# Designing a minibinder against a Niveispirillum plasmid stabilization protein

The starting design is a 67-residue minibinder in which a short loop links the first and second helices. It has no dependable predicted position on its target, a plasmid stabilization protein from Niveispirillum, shown here as what may be a single domain.

Target sequence: MASYEFSALAEEDALDIWCHIAADRPLAADRMLSRIHQAATRCAAFPGLGRRRLELSDDARVLPVDSYLLIYHAVPTGIIIDRILHAARDIDTEFSE

Starting binder: QSLEETLEELSSQLELAAKFFPNMDRETKAKLMRKMAKKYGEAQKNKDPEEYEKLANERIEKILDEQ

Folding the sequences together gives this model.
Amino acid sequence: MASYEFSALAEEDALDIWCHIAADRPLAADRMLSRIHQAATRCAAFPGLGRRRLELSDDARVLPVDSYLLIYHAVPTGIIIDRILHAARDIDTEFSE
Amino acid sequence: QSLEETLEELSSQLELAAKFFPNMDRETKAKLMRKMAKKYGEAQKNKDPEEYEKLANERIEKILDEQ
């Protein structure tokens, strides 16, 4: 069965997202983690689900999850989630170099 | 809401968060969970923040020991 793993940076990204939301809306923060998990599961089952974004890297794909972008790449066993970035705020900064 | 109700909600959220990152080492996971607990407690405007922090940290250690 296909699987997914979070990179160390993606793990920190997900917990930072939770902490940001939970300051005001703790239940919504939990729901966002669940949506990220569900999206990762779908991408592991169908690695081509996200759009190829060659400007990020040779093998990068991106799937929107609410206002965040799940950035991942395929591996033989499934996918590795590389980053989880806010669509309006973070992508230019993280990939401008 | 009461301190106990706040701690029960925190514990449920921390248990969920810990399940998403089974490969994160214990020290890193504990640091992030303390950050989560601090932000959660500030949002709930606790009247006894020192007692909340002590009890929250005890719950974090218990969750991590059970992994």
């Amino acid at each position: 069965m296909a699987s997914y793993e979070f990179s160390a940076l993606a793990e920190e990204d997900a917990l930072d997202i939770w902490c940001h939301i939970a300051a005001d809306r703790p239940l919504a923060a939990d729901r966002m983690l669940s949506r990220i998990h569900q999206a990762a599961t779908r991408c592991a089952a169908f690695p081509g689900l996200g759009r190829r974004r060659l400007e990020l890297s040779d093998d990068a794909r991106v799937l929107p999850v609410d206002s965040y972008l799940l950035i991942y790449h395929a591996v033989p066993t499934g996918i590795i989630i590389d980053r989880i970035l806010h669509a309006a705020r973070d992508i230019d900064t993280e990939f401008s170099e | 809401q009461s301190l106990e109700e706040t701690l029960e909600e925190l514990s449920s959220q921390l248990e969920l968060a810990a399940k998403f990152f089974p490969n994160m080492d214990r020290e890193t996971k504990a640091k992030l969970m303390r950050k989560m607990a601090k932000k959660y407690g500030e949002a709930q405007k606790n009247k006894d923040p020192e007692e909340y922090e002590k009890l929250a940290n005890e719950r974090i250690e218990k969750i991590l020991d059970e992994q």

All structures and binding changes here come from a computational model and were not observed experimentally. Each round alters the reference, the best design so far, initially the starting binder. Substitutions always refer to the binder.

## Round 1: F20V and M36K

Problem: Binder Phe20, in helix 1, and Met36, in helix 2, have no established contacts. What do a smaller valine and a charged lysine do?

Solution: The pair ranks worse and is dropped. With placement still uncertain, contacts offer no explanation.

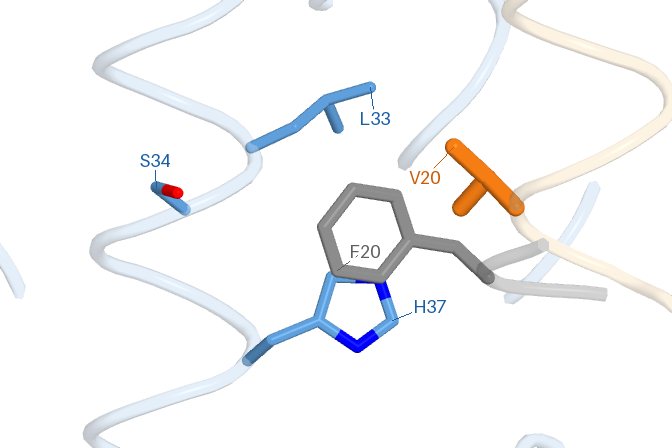
F20V near target Leu33, Ser34 and His37, with the old side chain gray, the new one orange and target residues blue. In every panel, a dashed line is a polar contact in that particular model; the text goes by what most predictions agree on, which may be fewer bonds.

## Round 2: Q13S and A17L

Problem: Binder Gln13 and Ala17 sit in helix 1 without known partners. What if the first shrinks and the second grows?

Solution: The ranking is essentially unchanged and the binder remains unplaced. The reference stays.

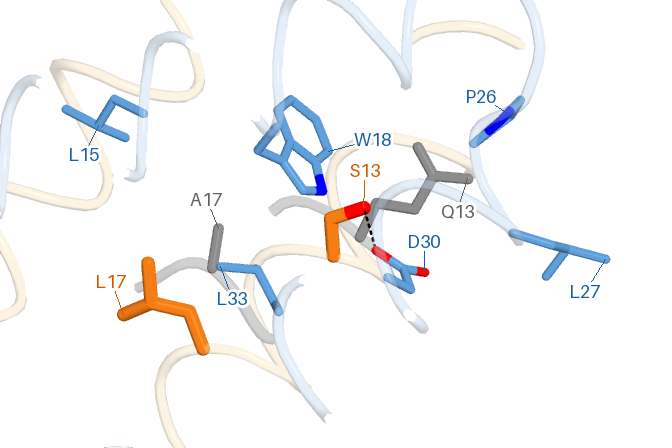
Q13S and A17L with target residues including Trp18, Asp30 and Leu33.

## Round 3: N23R and M36V

Problem: Neither binder Asn23, in the loop, nor Met36 has a reliable contact. How do a long, positive arginine and a branched valine fare?

Solution: They underperform in silico and are discarded. No clear binding mode emerges to show why.

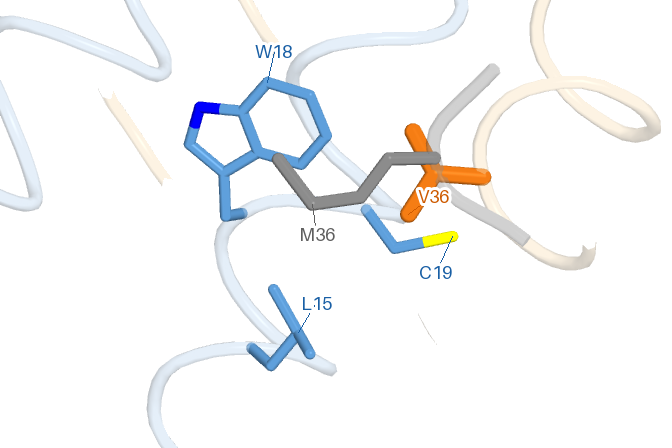
M36V near target Leu15, Trp18 and Cys19.

## Round 4: L16A and K35Q

Problem: Binder Leu16, in helix 1, and Lys35, in helix 2, also lack defined partners. What follows from trimming one and neutralizing the other?

Solution: The combination is predicted to impair binding and is set aside. Docking remains too uncertain to suggest a cause.

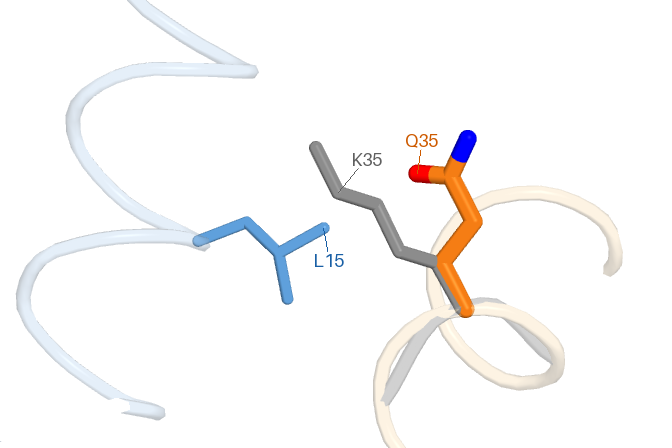
K35Q near target Leu15, with the old binder overlaid on the new pose.

## Round 5: M24S

Problem: Binder Met24, in the loop, has no settled contact. Does a small, polar serine change anything?

Solution: The substitution is predicted to be harmless but brings no gain or definite placement. The reference stands.

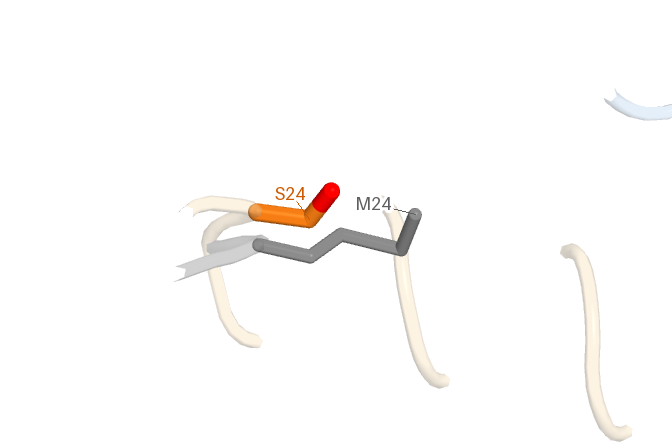
M24S, with the old binder overlaid on the new pose and no target residue close enough to draw.

## Round 6: Q13S and Y40M

Problem: Binder Gln13 and helix 2's Tyr40 have no assignable partners. What happens with a short serine and a flexible methionine?

Solution: The pair outperforms in silico and becomes the reference, now with a credible pose. Both new residues pack against target Trp18, and Ser13 hydrogen-bonds to target Asp30. Slimmer side chains may let both helices settle around the tryptophan, though neither substitution is tested alone.

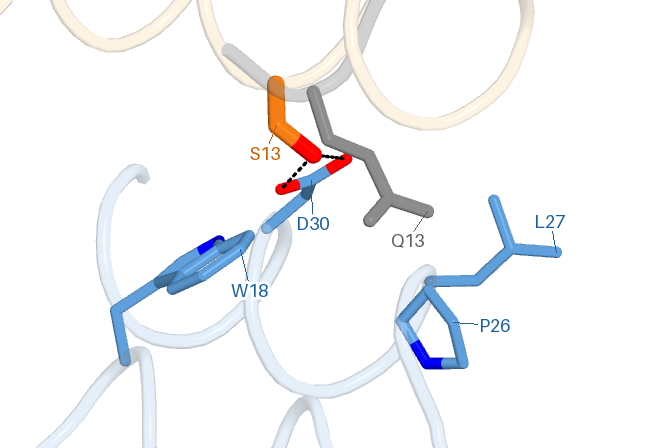
Q13S with target Trp18, Pro26, Leu27 and Asp30.

## Round 7: F20Q and M40K

Problem: Binder Phe20 rests on target Phe6, Ala14, Leu33, Ile36 and His37, and its backbone hydrogen-bonds to target Tyr4. Binder Met40 lies against target Trp18. Can polar side chains take their places?

Solution: The design is predicted to bind more weakly and is rejected. Its position becomes uncertain again, plausibly because burying an amide or a charge against largely nonpolar surfaces is costly. Either substitution could be responsible.

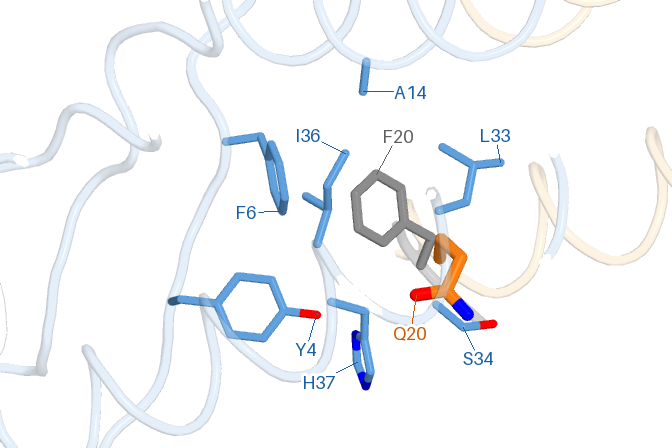
F20Q among target residues including Phe6, Leu33, Ile36 and His37.

## Round 8: F20L

Problem: Binder Phe20 occupies that mostly hydrophobic patch between target Phe6 and His37. How does leucine compare?

Solution: Leucine ranks better and joins the reference. It touches only target Leu33 and His37, but binder Lys39 gains contact with target Trp18 and Ala23, and binder Met40 with target Pro26. A smaller hydrophobic residue may allow helix 2 to seat more closely.

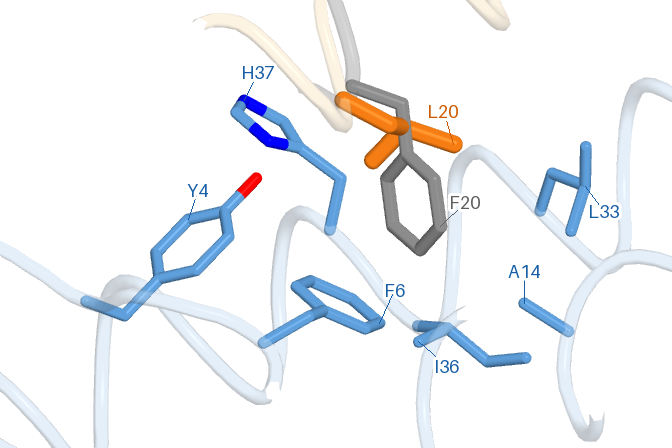
F20L among target residues including Phe6, Leu33, Ile36 and His37.

## Round 9: S13A

Problem: Binder Ser13 touches target Trp18 and hydrogen-bonds to target Asp30. What does removing its hydroxyl do?

Solution: The change is predicted to be harmful, so serine stays. Alanine still meets Trp18, but the hydrogen bond disappears. Binder Leu16 gains target Ser34, while binder Lys39 loses Trp18 and Ala23. The hydroxyl probably helps align the binder.

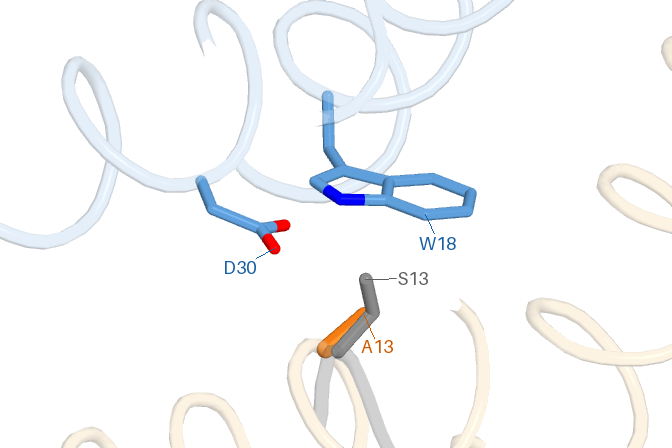
S13A beside target Trp18 and Asp30.

## Round 10: M36V

Problem: Binder Met36 packs against target Trp18. Can valine, also hydrophobic, serve here?

Solution: It ranks far worse and is discarded, and the binder no longer docks convincingly. Valine probably lacks methionine's reach, and its branching near the backbone suits helices less well.

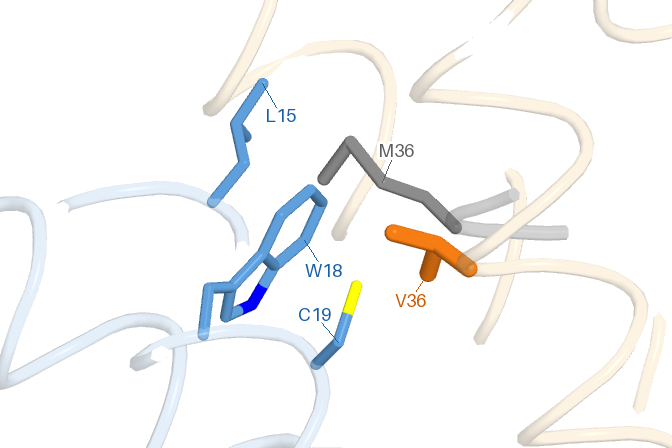
M36V beside target Leu15, Trp18 and Cys19.

## Round 11: E9W and M24K

Problem: Binder Glu9, in helix 1, grazes target Pro26, while binder Met24 leans on target Glu11. What do a large ring and a positive charge bring?

Solution: The pair underperforms in silico and is dropped. Yet Trp9 packs on Pro26, and Lys24 forms a salt bridge with Glu11. Binder Ser13 also gains a hydrogen bond to target Trp18, and binder Met36 reaches target Leu15. Binder Lys39 loses Trp18 and Ala23, as in round 9, which may offset these gains, but the cause is unclear.

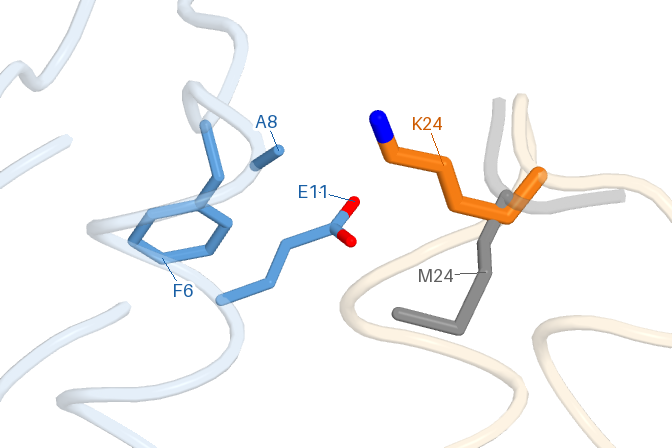
M24K near target Phe6, Ala8 and Glu11.

## Round 12: S13M

Problem: Binder Ser13 sits against target Trp18, bonded to target Asp30. How does a longer, nonpolar methionine fare?

Solution: It is predicted to bind far more weakly, and the reference stands. No reliable pose survives. Methionine cannot supply the hydrogen bond and, since alanine costs less, probably crowds the site too.

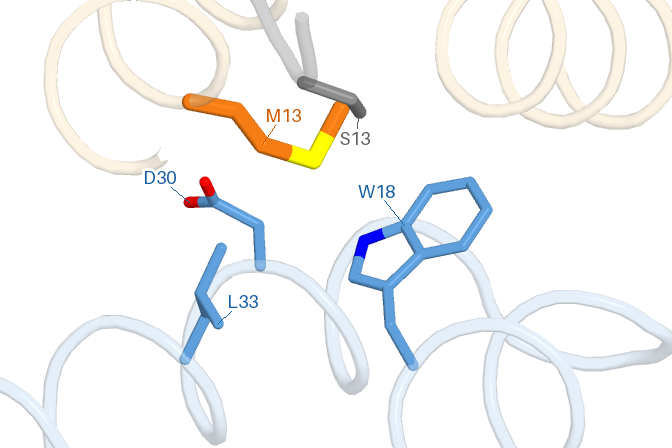
S13M near target Trp18, Asp30 and Leu33.

## Round 13: A17L

Problem: Binder Ala17 makes no consistent contact with the target. Does leucine matter here?

Solution: It is predicted to be helpful and enters the reference. Leu17 has no lasting target contact either, although binder Lys19 gains target His37 and binder Met40 loses target Pro26. Contacts do not clearly explain the gain; better packing within the binder is one possibility.

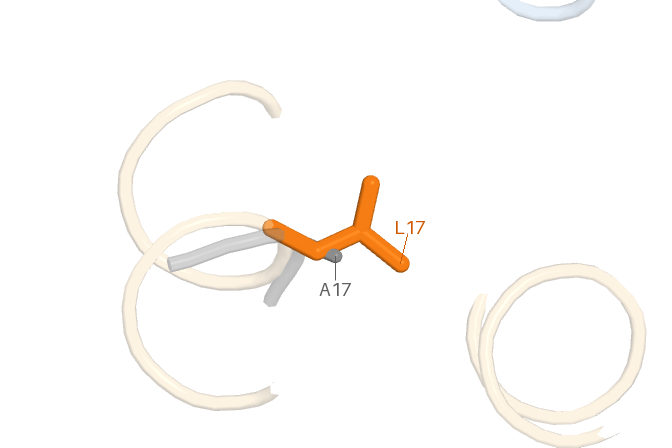
A17L, with no target residue close enough to draw.

## Round 14: K35R and A43F

Problem: In helix 2, binder Lys35 lies on target Leu15, and binder Ala43 just brushes target Ala23. What is the effect of arginine and phenylalanine?

Solution: Together they are predicted to improve binding, and both are kept. Arg35 retains Leu15 and adds a salt bridge to target Glu12. Phe43 covers target Ala22 and Ala23, while binder Lys39 loses Ala23. Charge pairing and extra nonpolar burial may both contribute, but their shares cannot be separated.

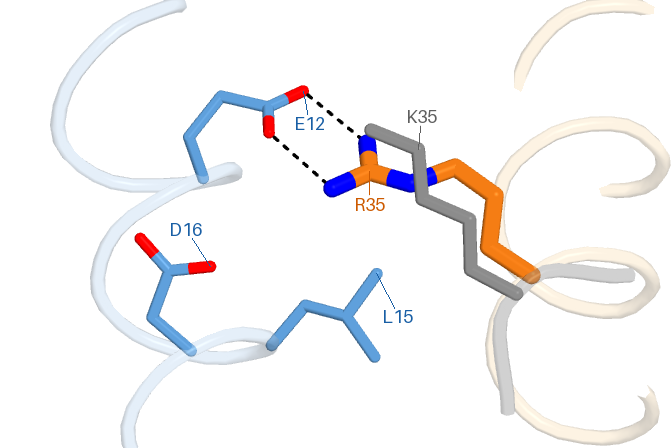
K35R with target Glu12, Leu15 and Asp16.

## Round 15: M24S

Problem: Binder Met24 now rests against target Glu11. What does serine do in this setting?

Solution: This version outperforms in silico and becomes the reference. Ser24 hydrogen-bonds to Glu11, and binder Pro22 gains contact with target Tyr4. A small hydroxyl likely suits the carboxylate and lets the loop approach. The same substitution makes no difference in round 5, perhaps because that binder has no settled pose.

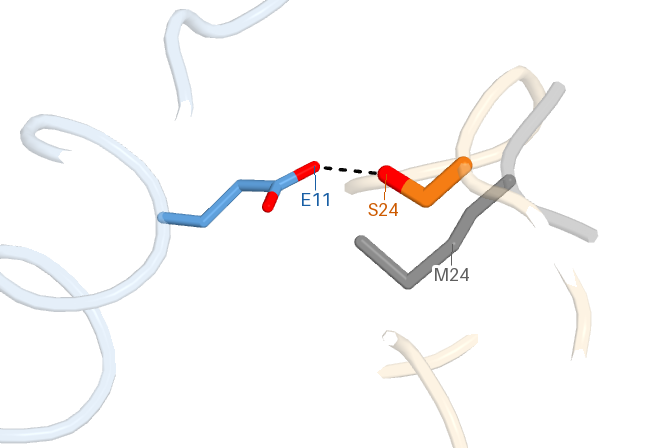
M24S beside target Glu11.

## Round 16: F21L

Problem: Binder Phe21, in the loop, contacts target Phe6, Glu11 and Ala14. How does leucine do in place of this ring?

Solution: It ranks about the same, so the reference keeps phenylalanine. Leu21 loses Ala14 but holds Phe6 and Glu11, suggesting that a smaller hydrophobic group suffices.

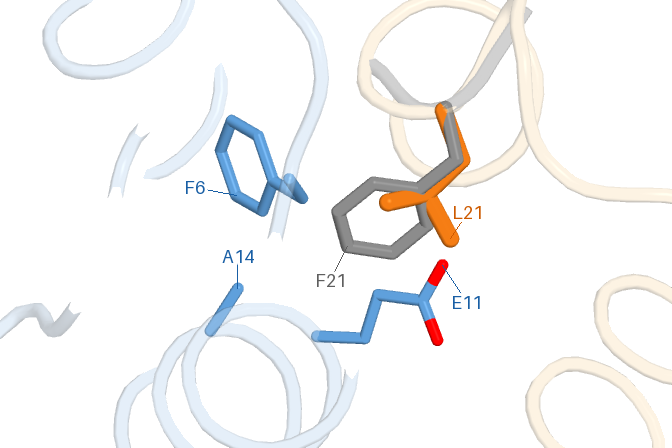
F21L with target Phe6, Glu11 and Ala14.

## Round 17: L16A

Problem: Binder Leu16 packs against target Asp30. What happens when it shrinks to alanine?

Solution: The substitution is predicted to be harmless but no better, and is not adopted. Ala16 and binder Leu17 now touch target Leu33, and binder Phe43 reaches target Trp18. Small adjustments may compensate for the missing bulk.

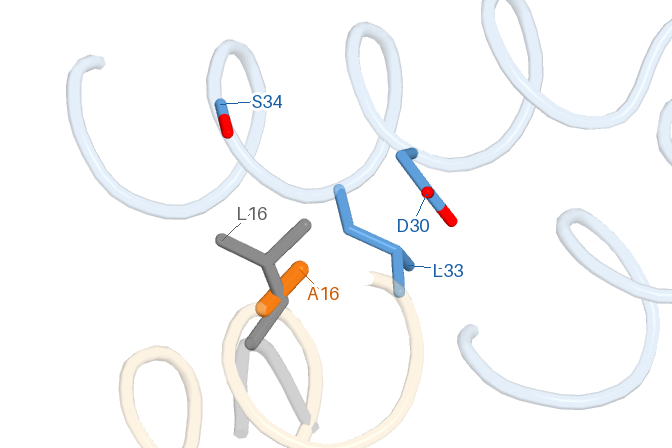
L16A near target Asp30, Leu33 and Ser34.

## The resulting design

The best design is the reference from round 15, carrying Q13S, A17L, F20L, M24S, K35R, Y40M and A43F. It ranks far better than the start and has a confidently predicted interface.

Final binder: QSLEETLEELSSSLELLAKLFPNSDRETKAKLMRRMAKKMGEFQKNKDPEEYEKLANERIEKILDEQ

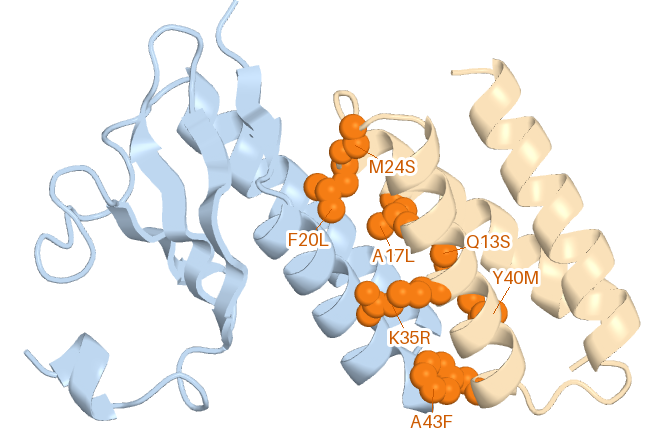
The whole complex, with the target pale blue, the binder pale orange and side chains that differ from the start as orange spheres.

## What this target wants

The predictions favor surrounding target Trp18 with binder Ser13, Met36 and Met40. Position 13 does best small and able to hydrogen-bond to target Asp30, while 36 and 40 appear to suit long, flexible hydrophobic side chains.

They also favor hydrophobic residues around target Phe6. In the final model, binder Leu20 packs on target Phe6, Ile36 and His37, with a backbone hydrogen bond to target Tyr4. Binder position 21 accepts phenylalanine or leucine. Away from direct contact, leucine is preferred to alanine at 17, while 16 tolerates either.

The target's acidic residues appear to suit polar partners. Binder Ser24 bonds to Glu11, and binder Arg35 pairs with Asp16 in the final model and Glu12 earlier. Arg35 is supported only jointly with binder Phe43, which covers target Ala22 and Ala23.

The predictions argue most strongly against methionine at binder position 13 and valine at 36, and also against losing the hydroxyl at 13 or making 20 and 40 polar together. Extra contacts alone do not guarantee a better-ranked design.